# Shaping a minibinder for an archaeal dehydratase

The target was a putative pterin-4-alpha-carbinolamine dehydratase from Archaea.

Target sequence: MVSELTKMKCKPCEGGVPPLKGEDLQKNLEQVEGWEIIEEHHLVKEWKFPDFKTALEFVNNIGEIAEEQGHHPNIDFTWGKVKISFWTHSIGGLSVNDFIMAAKIDDLEI

Starting binder: SSPRARRDRRLFQAQLNDPGTTREDFLEYARAMGTLAKMNADNPEMVSVYEEYRRKFQEAARALQ

The two are predicted to dock like this:
């Protein structure tokens, strides 16, 4: 599923802008696959891989997107598993940038 | 150290010792350690682990030239 979000670019998020809540979160969540919103604060998703090498290749692909977009996830890596958490630190919650990143990561071939 | 740090050290050390790992693999693993350090910047303990193993994977790659 290719979302309109995959075509967008992350923009700097000014502090003091309120985080997305309620209906706005749901509208964005519908454009990504398999992500959960935790406490209206962050997005999470987990992937499984057959081995150490394949999981780290995925990490490196995320790294390239994060550098391109200037918006970085929090990653928990272990053997054969990658868990990604996203939120926008400057606002203490979720912004459209978090969903743009989630959509771009969904579009990666794994 | 935390359970996460101990887990990851064991994981990365086992990979350093895996005779099937190529030079190109070690270079990619080192790059991934740098990525993981950036993506865990709010956890200094994990940054330290990732930077330590970034160096160790780079050294392992050089040893296979």
């Amino acid at each position: 599923m290719v979302s309109e979000l995959t075509k967008m670019k992350c923009k700097p998020c000014e502090g003091g802008v309120p985080p997305l809540k309620g209906e706005d979160l749901q509208k964005n969540l519908e454009q990504v696959e398999g992500w959960e919103i935790i406490e209206e604060h962050h997005l999470v998703k987990e992937w499984k891989f057959p081995d150490f090498k394949t999981a780290l290749e995925f990490v490196n692909n995320i790294g390239e997107i994060a550098e391109e977009q200037g918006h970085h996830p929090n990653i928990d890596f272990t053997w054969g598993k990658v868990k990604i958490s996203f939120w926008t630190h400057s606002i203490g919650g979720l912004s459209v940038n978090d969903f743009i990143m989630a959509a771009k990561i969904d579009d990666l071939e794994i | 150290s935390s359970p996460r740090a101990r887990r990851d050290r064991r994981l990365f050390q086992a990979q350093l010792n895996d005779p099937g790992t190529t030079r190109e693999d070690f270079l990619e693993y080192a790059r991934a350690m740098g990525t993981l350090a950036k993506m865990n910047a709010d956890n200094p303990e994990m940054v330290s682990v990732y930077e330590e193993y970034r160096r160790k994977f780079q050294e392992a790659a050089r040893a296979l030239q």

All structures and binding effects described here were predicted by computer, not measured in a laboratory.

## The surface around target F52, L56 and N60

Round 1 introduced D8I/Q15E/E28L, and predicted binding was improved. On the binder's first helix, D8 had only grazed target F77, whereas I8 lay against F77 and T78. Binder position 15 stayed on target F52. On the second helix, L28 gave up the glutamate's side-chain hydrogen bond to target N60, kept the backbone one, and settled against L56 and E57. Binder R4 and L11 lost some contacts.

Replacing acids with hydrocarbon plausibly suited this partly nonpolar surface, although the substitutions came together and none could be credited alone. This design became the running best.

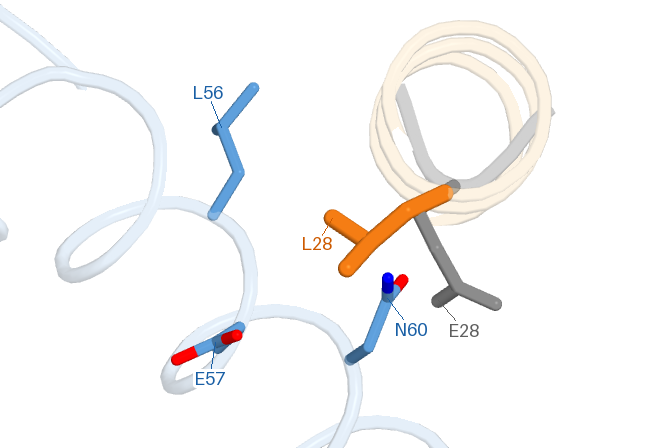
E28L beside target L56, E57 and N60, with the old side chain in gray, the new one in orange and target residues in blue. These views use one predicted model apiece and draw its polar contacts as dashes; the description keeps to bonds found in a majority of the models.

Round 2 tried Y29I, which was computed to be unfavorable and was dropped. The binder's tyrosine had spanned target F52, K53 and L56, but isoleucine missed K53. An aromatic ring can lie along the hydrocarbon stem of a lysine, and the shorter, branched side chain probably lacked the reach.

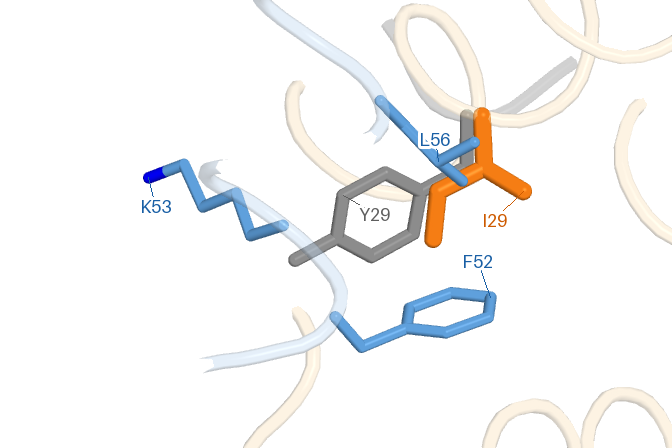
Y29I with target F52, K53 and L56.

In round 3, E15F/R31Q/A32S was predicted to be strongly deleterious and was not kept. Binder F15 touched target F52, as the glutamate had, while Q31 lost the arginine's salt bridge to target E64. Binder S32 added hydrogen bonds to target N60 and the L56 backbone, but binder L28 slipped off L56. The new bonds may have been poor compensation for losing a charge pair and putting a hydroxyl in a snug spot.

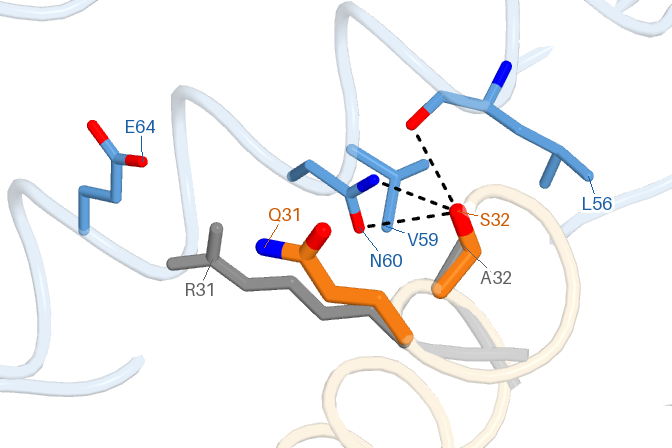
A32S and R31Q near target L56, V59, N60 and E64.

Round 4 restored the starting glutamine with E15Q, leaving predicted binding essentially unchanged. Both side chains rested on target F52, so the charge at this position seemed to matter little and probably did not explain the gain in round 1. The running best kept E15.

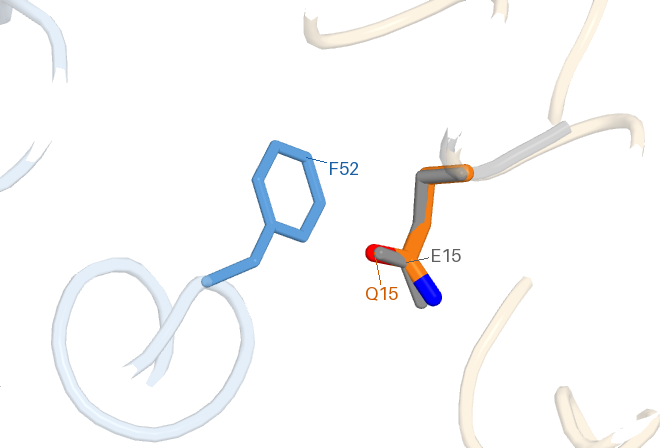
E15Q next to target F52.

Round 5 combined Y29W/L36I/Y50F, a set expected to hurt considerably. Binder W29 lost target K53 despite its larger ring system, and binder D25 no longer packed against that lysine either. Binder I36 held target V59 and F77 but lost I75. On the third helix, F50 made fuller contact with target F77 than the tyrosine had, apparently too little to offset the losses. The set was discarded.

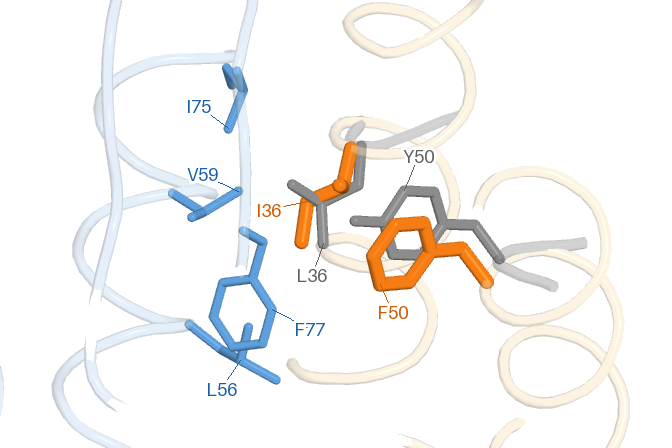
L36I and Y50F among target L56, V59, I75 and F77.

With D25T/Y29N/R31D in round 6, predicted binding was sharply reduced, and the running best stood. Binder D25 and R31 had formed salt bridges with target K53 and E64 respectively, and their replacements hardly reached the target. Binder N29 retained only target L56, and the backbone hydrogen bond between binder M39 and target I75 disappeared. Stripping away complementary charges and aromatic cover together probably accounted for the size of the drop.

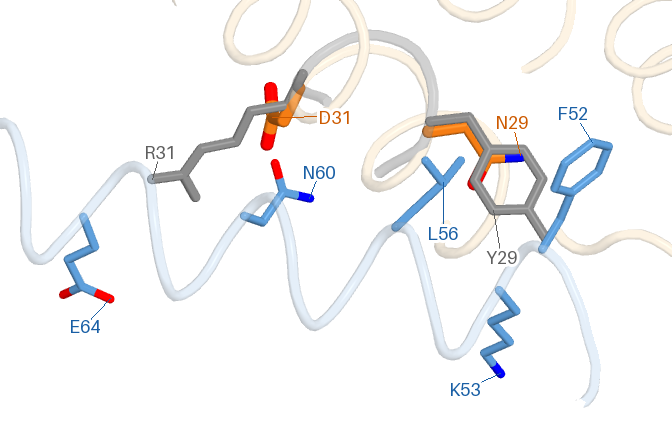
Y29N and R31D facing target F52, K53, L56, N60 and E64.

## The second helix and the target's helix-strand groove

Round 7 tested M39F, which was predicted to be neutral. Like methionine, the binder's new ring lay against target H72, P73 and I75, and the main-chain hydrogen bond with I75 survived. It gained contact with target A66 while a backbone bond to N74 was lost, seemingly an even trade. M39 stayed.

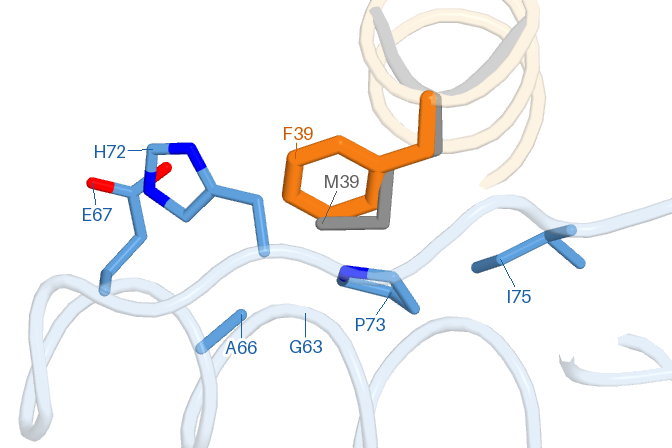
M39F among target G63, A66, E67, H72, P73 and I75.

L36W, in round 8, was computed to be highly unfavorable and was rejected. The binder's leucine had fitted between V59 on the target's helix and I75 and F77 on its strand. With tryptophan, the binder could not be placed reliably on the target, so there were no new contacts to interpret. The simplest inference is that the indole was too bulky for the groove.

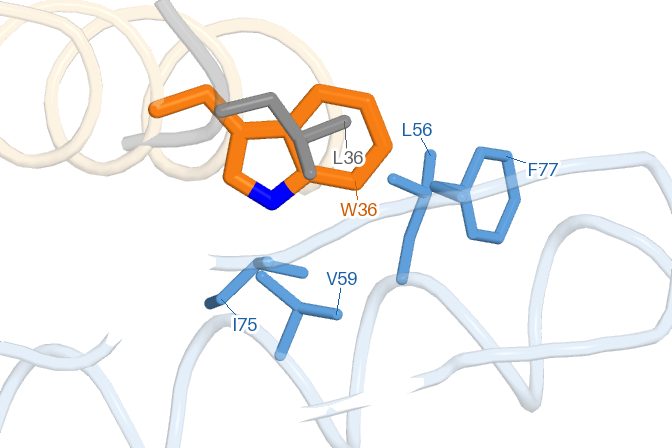
L36W with target L56, V59, I75 and F77.

Round 9 brought D25S/A32L/L36F, and predicted binding was greatly reduced. Here too, the modelled complex was too uncertain to read. In the running best, binder A32 sat close against target L56 and N60, and L36 filled the groove, so enlarging both may have held the helix away. Serine also could not replace binder D25 in its salt bridge to target K53. None was carried forward.

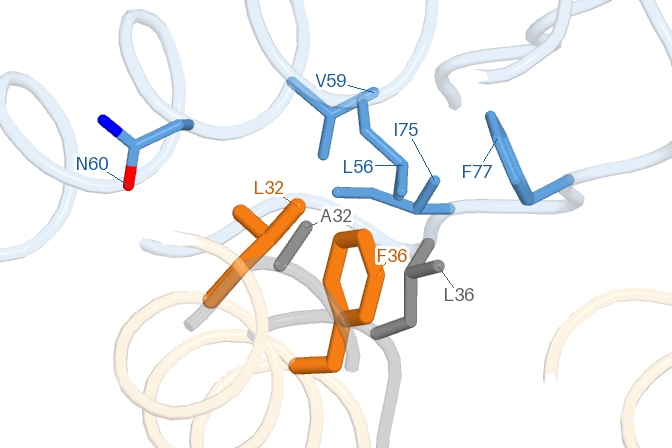
L36F and A32L with target L56, V59, N60, I75 and F77.

Round 10 made L36I on its own, a substitution predicted to be deleterious. As in round 5, the binder's isoleucine touched target V59 and F77 but not I75. Leucine and isoleucine are the same size and branch at different carbons, which suggests that shape determined whether the side chain reached across the groove in this design. Leucine was retained.

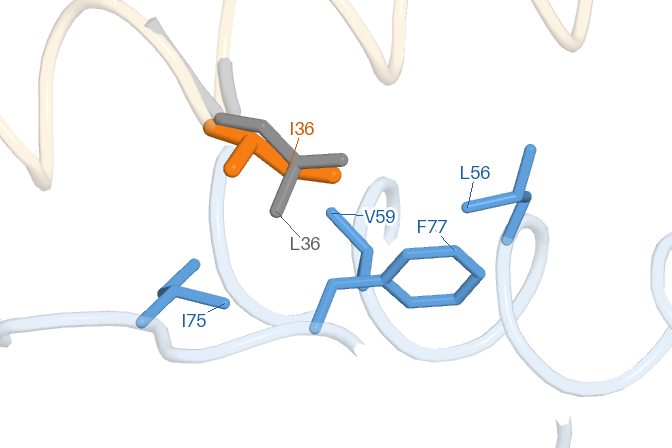
L36I beside target L56, V59, I75 and F77.

In round 11, L28I left predicted binding about the same and was not adopted. Binder I28 kept the backbone hydrogen bond to target N60 but lost the leucine's contacts with L56 and E57. That packing therefore appeared dispensable. Together with round 4, this hinted that the gain in round 1 came from D8I or from removing the acid at position 28, though neither was isolated.

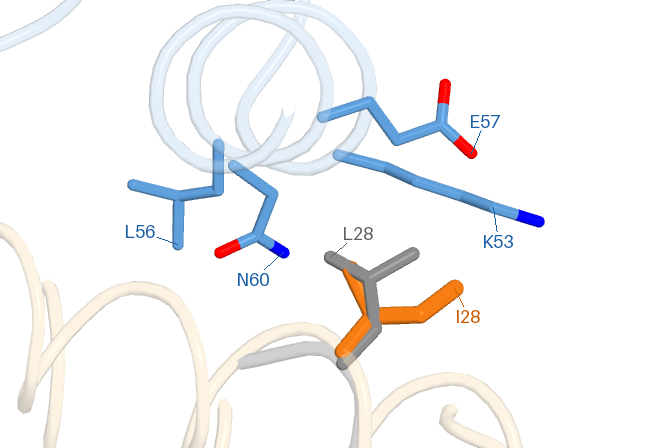
L28I near target K53, L56, E57 and N60.

## Target T78 and the edge at E67

Round 12 added a hydroxyl with F12Y, which was predicted to be beneficial. Binder F12 had rested on target F52 and F77. Y12 kept F52, exchanged F77 for T78, and hydrogen-bonded to the T78 backbone. Loops often leave backbone groups free for a partner, and tyrosine probably suited this site by satisfying one while still covering an aromatic neighbor.

Elsewhere, binder R4 gained a hydrogen bond to the target's F77 backbone, E15 gained one to target W79, and A32 met target V59. Binder I8 and L11 lost touch with target F77 and F52 respectively. The Y12 design became the running best.

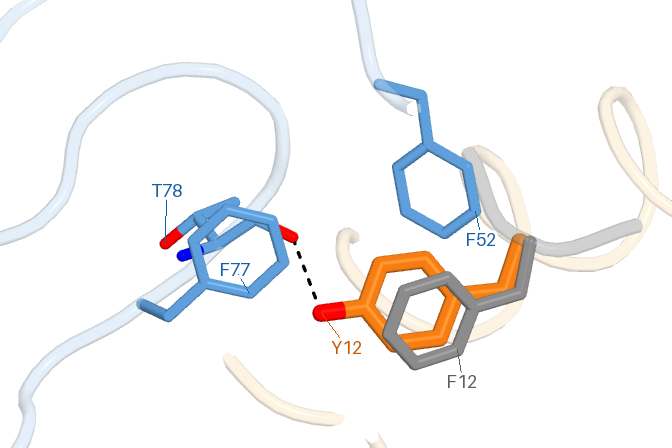
F12Y with target F52, F77 and T78.

Round 13 applied I8D/K38H/F57L, which was expected to hurt badly and was set aside. Binder D8 lost the isoleucine's contact with target T78, and the hydrogen bonds from binder Y12 and E15 went too. Binder H38 touched target H72 in place of the lysine's salt bridge to E67. On the binder's third helix, F57 had covered target F52, whereas L57 found no lasting partner. With losses so scattered, no single substitution could be blamed.

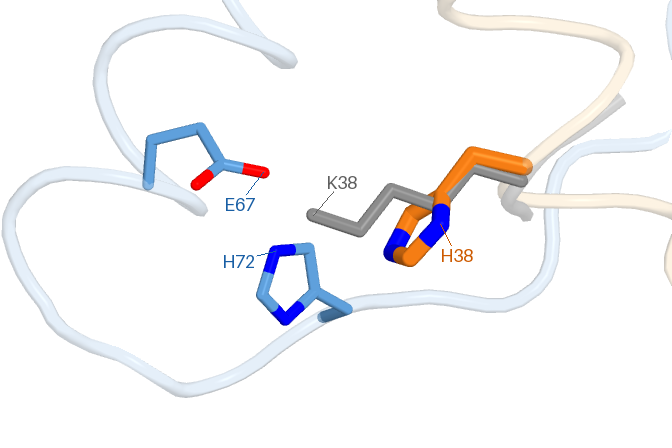
K38H beside target E67 and H72.

Y29F/L36I/K38T followed in round 14 and was computed to be neutral, so the running best did not change. Binder F29 preserved the contacts with target F52, K53 and L56, suggesting that the ring mattered more than its hydroxyl. Binder T38 lost the salt bridge to target E67. This time I36 did reach target I75, and binder M33 gained target F52 and F77, which may explain why a substitution that was costly in round 10 was tolerated here.

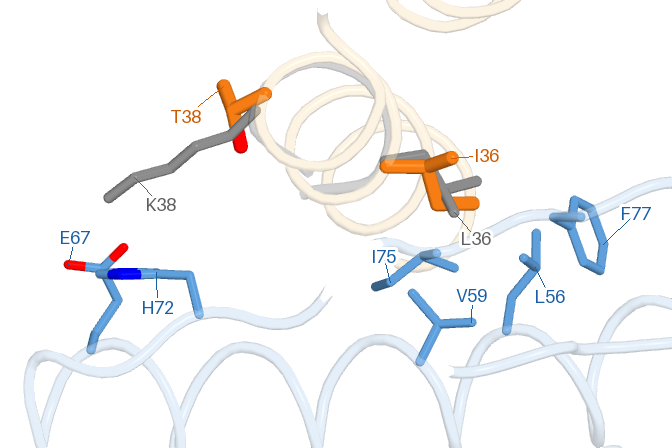
L36I and K38T with target L56, V59, E67, H72, I75 and F77.

## Target K53 and the stretch from I75 to W79

Round 15 tried D25E/Y29M/Y50M, and predicted binding was much reduced. Binder E25 maintained the salt bridge to target K53, but M29 lost contact with that lysine, even as binder T21 picked it up. In the running best, binder Y50 hydrogen-bonded to the target's F77 backbone. M50 merely brushed F77, and the bond from binder R4 to the same backbone vanished. The loss of either tyrosine could have contributed, and the set was dropped.

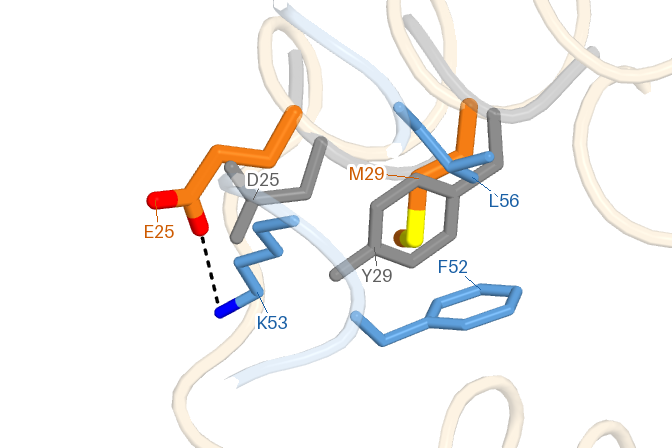
Y29M and D25E near target F52, K53 and L56.

In round 16, R4Y/R7I/Y50K was computed to be very unfavorable and was not retained. Binder Y4 leaned on target F77 but gave up the arginine's salt bridge to D76 and hydrogen bond to the F77 backbone. Binder I7 reached target W79, where R7 had only skimmed T78, while K50 had no stable contact. Binder Y12 also lost target F52 and its bond to T78. The added nonpolar contacts seemed unable to replace this polar network.

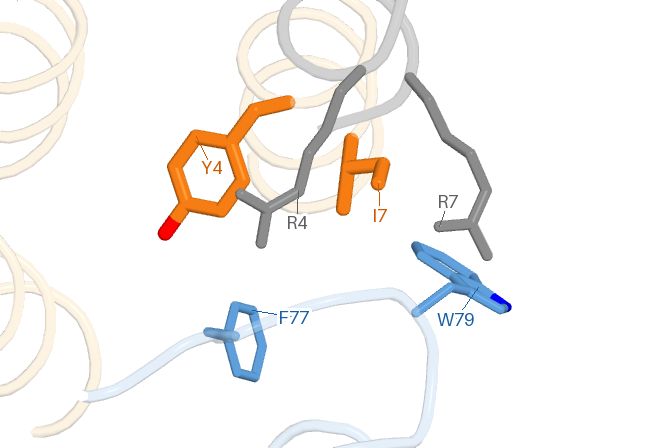
R4Y and R7I with target F77 and W79, the old binder superimposed on the new pose.

Round 17 made Y12F/E15Y/Y29L, a combination predicted to be severely deleterious. Binder F12 touched only target F77, giving up F52 and T78. Binder Y15 stayed on target F52 without the glutamate's hydrogen bond to W79, and L29 missed target K53. The result was consistent with rounds 2 and 12, though the share due to E15Y was unknown. The running best was kept.

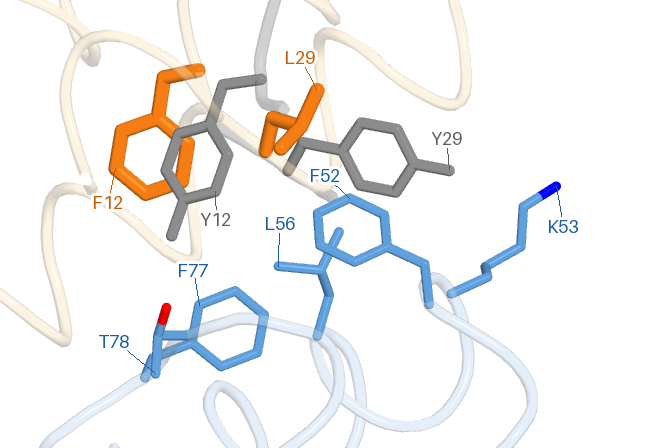
Y29L and Y12F among target F52, K53, L56, F77 and T78.

M33W/M39F/Y50L, in round 18, was expected to hurt substantially and was discarded. Binder W33 extended from target L56 to F52 and F77, and F39 added target G63 and A66. However, the main-chain bond from binder position 39 to target I75 was lost, L50 had no consistent contact, and binder R4 and Y12 lost their hydrogen bonds to the target's backbone. Broader packing may have come at the expense of the alignment those bonds require.

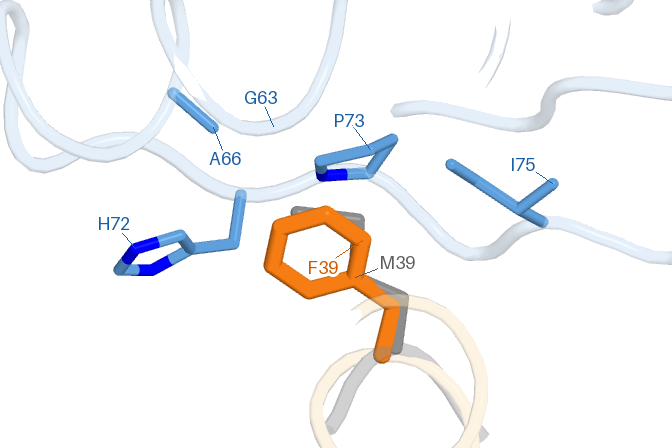
M39F beside target G63, A66, H72, P73 and I75.

Round 19 tested R4E/I8N/N40S, and predicted binding was reduced. Binder S40 preserved the asparagine's hydrogen bond to the target's I75 backbone. Binder E4 lost its hold on target D76 and F77, as might be expected of an acid facing an acid. Binder N8 lost target T78, and the hydrogen bonds from Y12 and E15 disappeared, as in round 13. This suggests that I8 helped seat the first helix, although it was never changed alone. The substitutions were not kept.

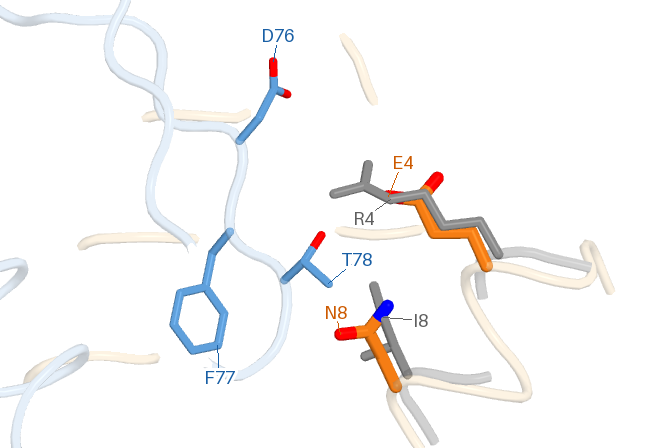
R4E and I8N near target D76, F77 and T78.

## The whole interface

The best design overall came from round 12 and carried D8I/F12Y/Q15E/E28L. Its predicted binding was greatly improved over the start, and its interface was modelled with confidence.

Final binder: SSPRARRIRRLYQAELNDPGTTREDFLLYARAMGTLAKMNADNPEMVSVYEEYRRKFQEAARALQ

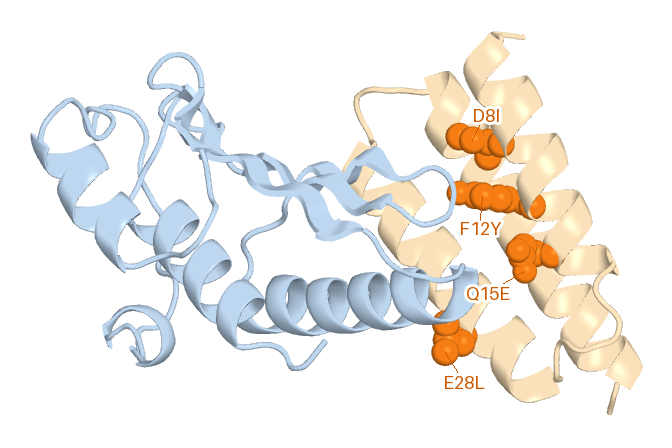
The final complex, with the target in pale blue, the binder in pale orange and the side chains that differ from the start as orange spheres.

Against this target, the predictions favor a hydrophobic center of closely matched size. Leucine at binder position 36 suits the groove formed by target V59, I75 and F77, while isoleucine was tolerated only in one combination. Position 29 favors tyrosine, or probably phenylalanine, spanning target F52, K53 and L56. Every other replacement there lost K53 and belonged to a design with weaker predicted binding. Alanine appears the safest choice at position 32, though it was only changed alongside other residues.

Around that center, the predictions favor hydrogen bonds to the target's exposed backbone. The clearest case is binder Y12 with target T78. Combined substitutions also support R4 and Y50 bonding to target F77, the main chain of position 39 pairing with target I75, and a nonpolar residue at position 8. They likewise point to complementary charges, with binder R4, D25 and R31 facing target D76, K53 and E64 respectively.

Binder positions 15, 28 and 39 each accepted another side chain with little predicted effect. The changes to avoid are aromatic bulk at position 36, loss of the phenyl ring at position 29, and extra packing that displaces hydrogen bonds to the target's backbone.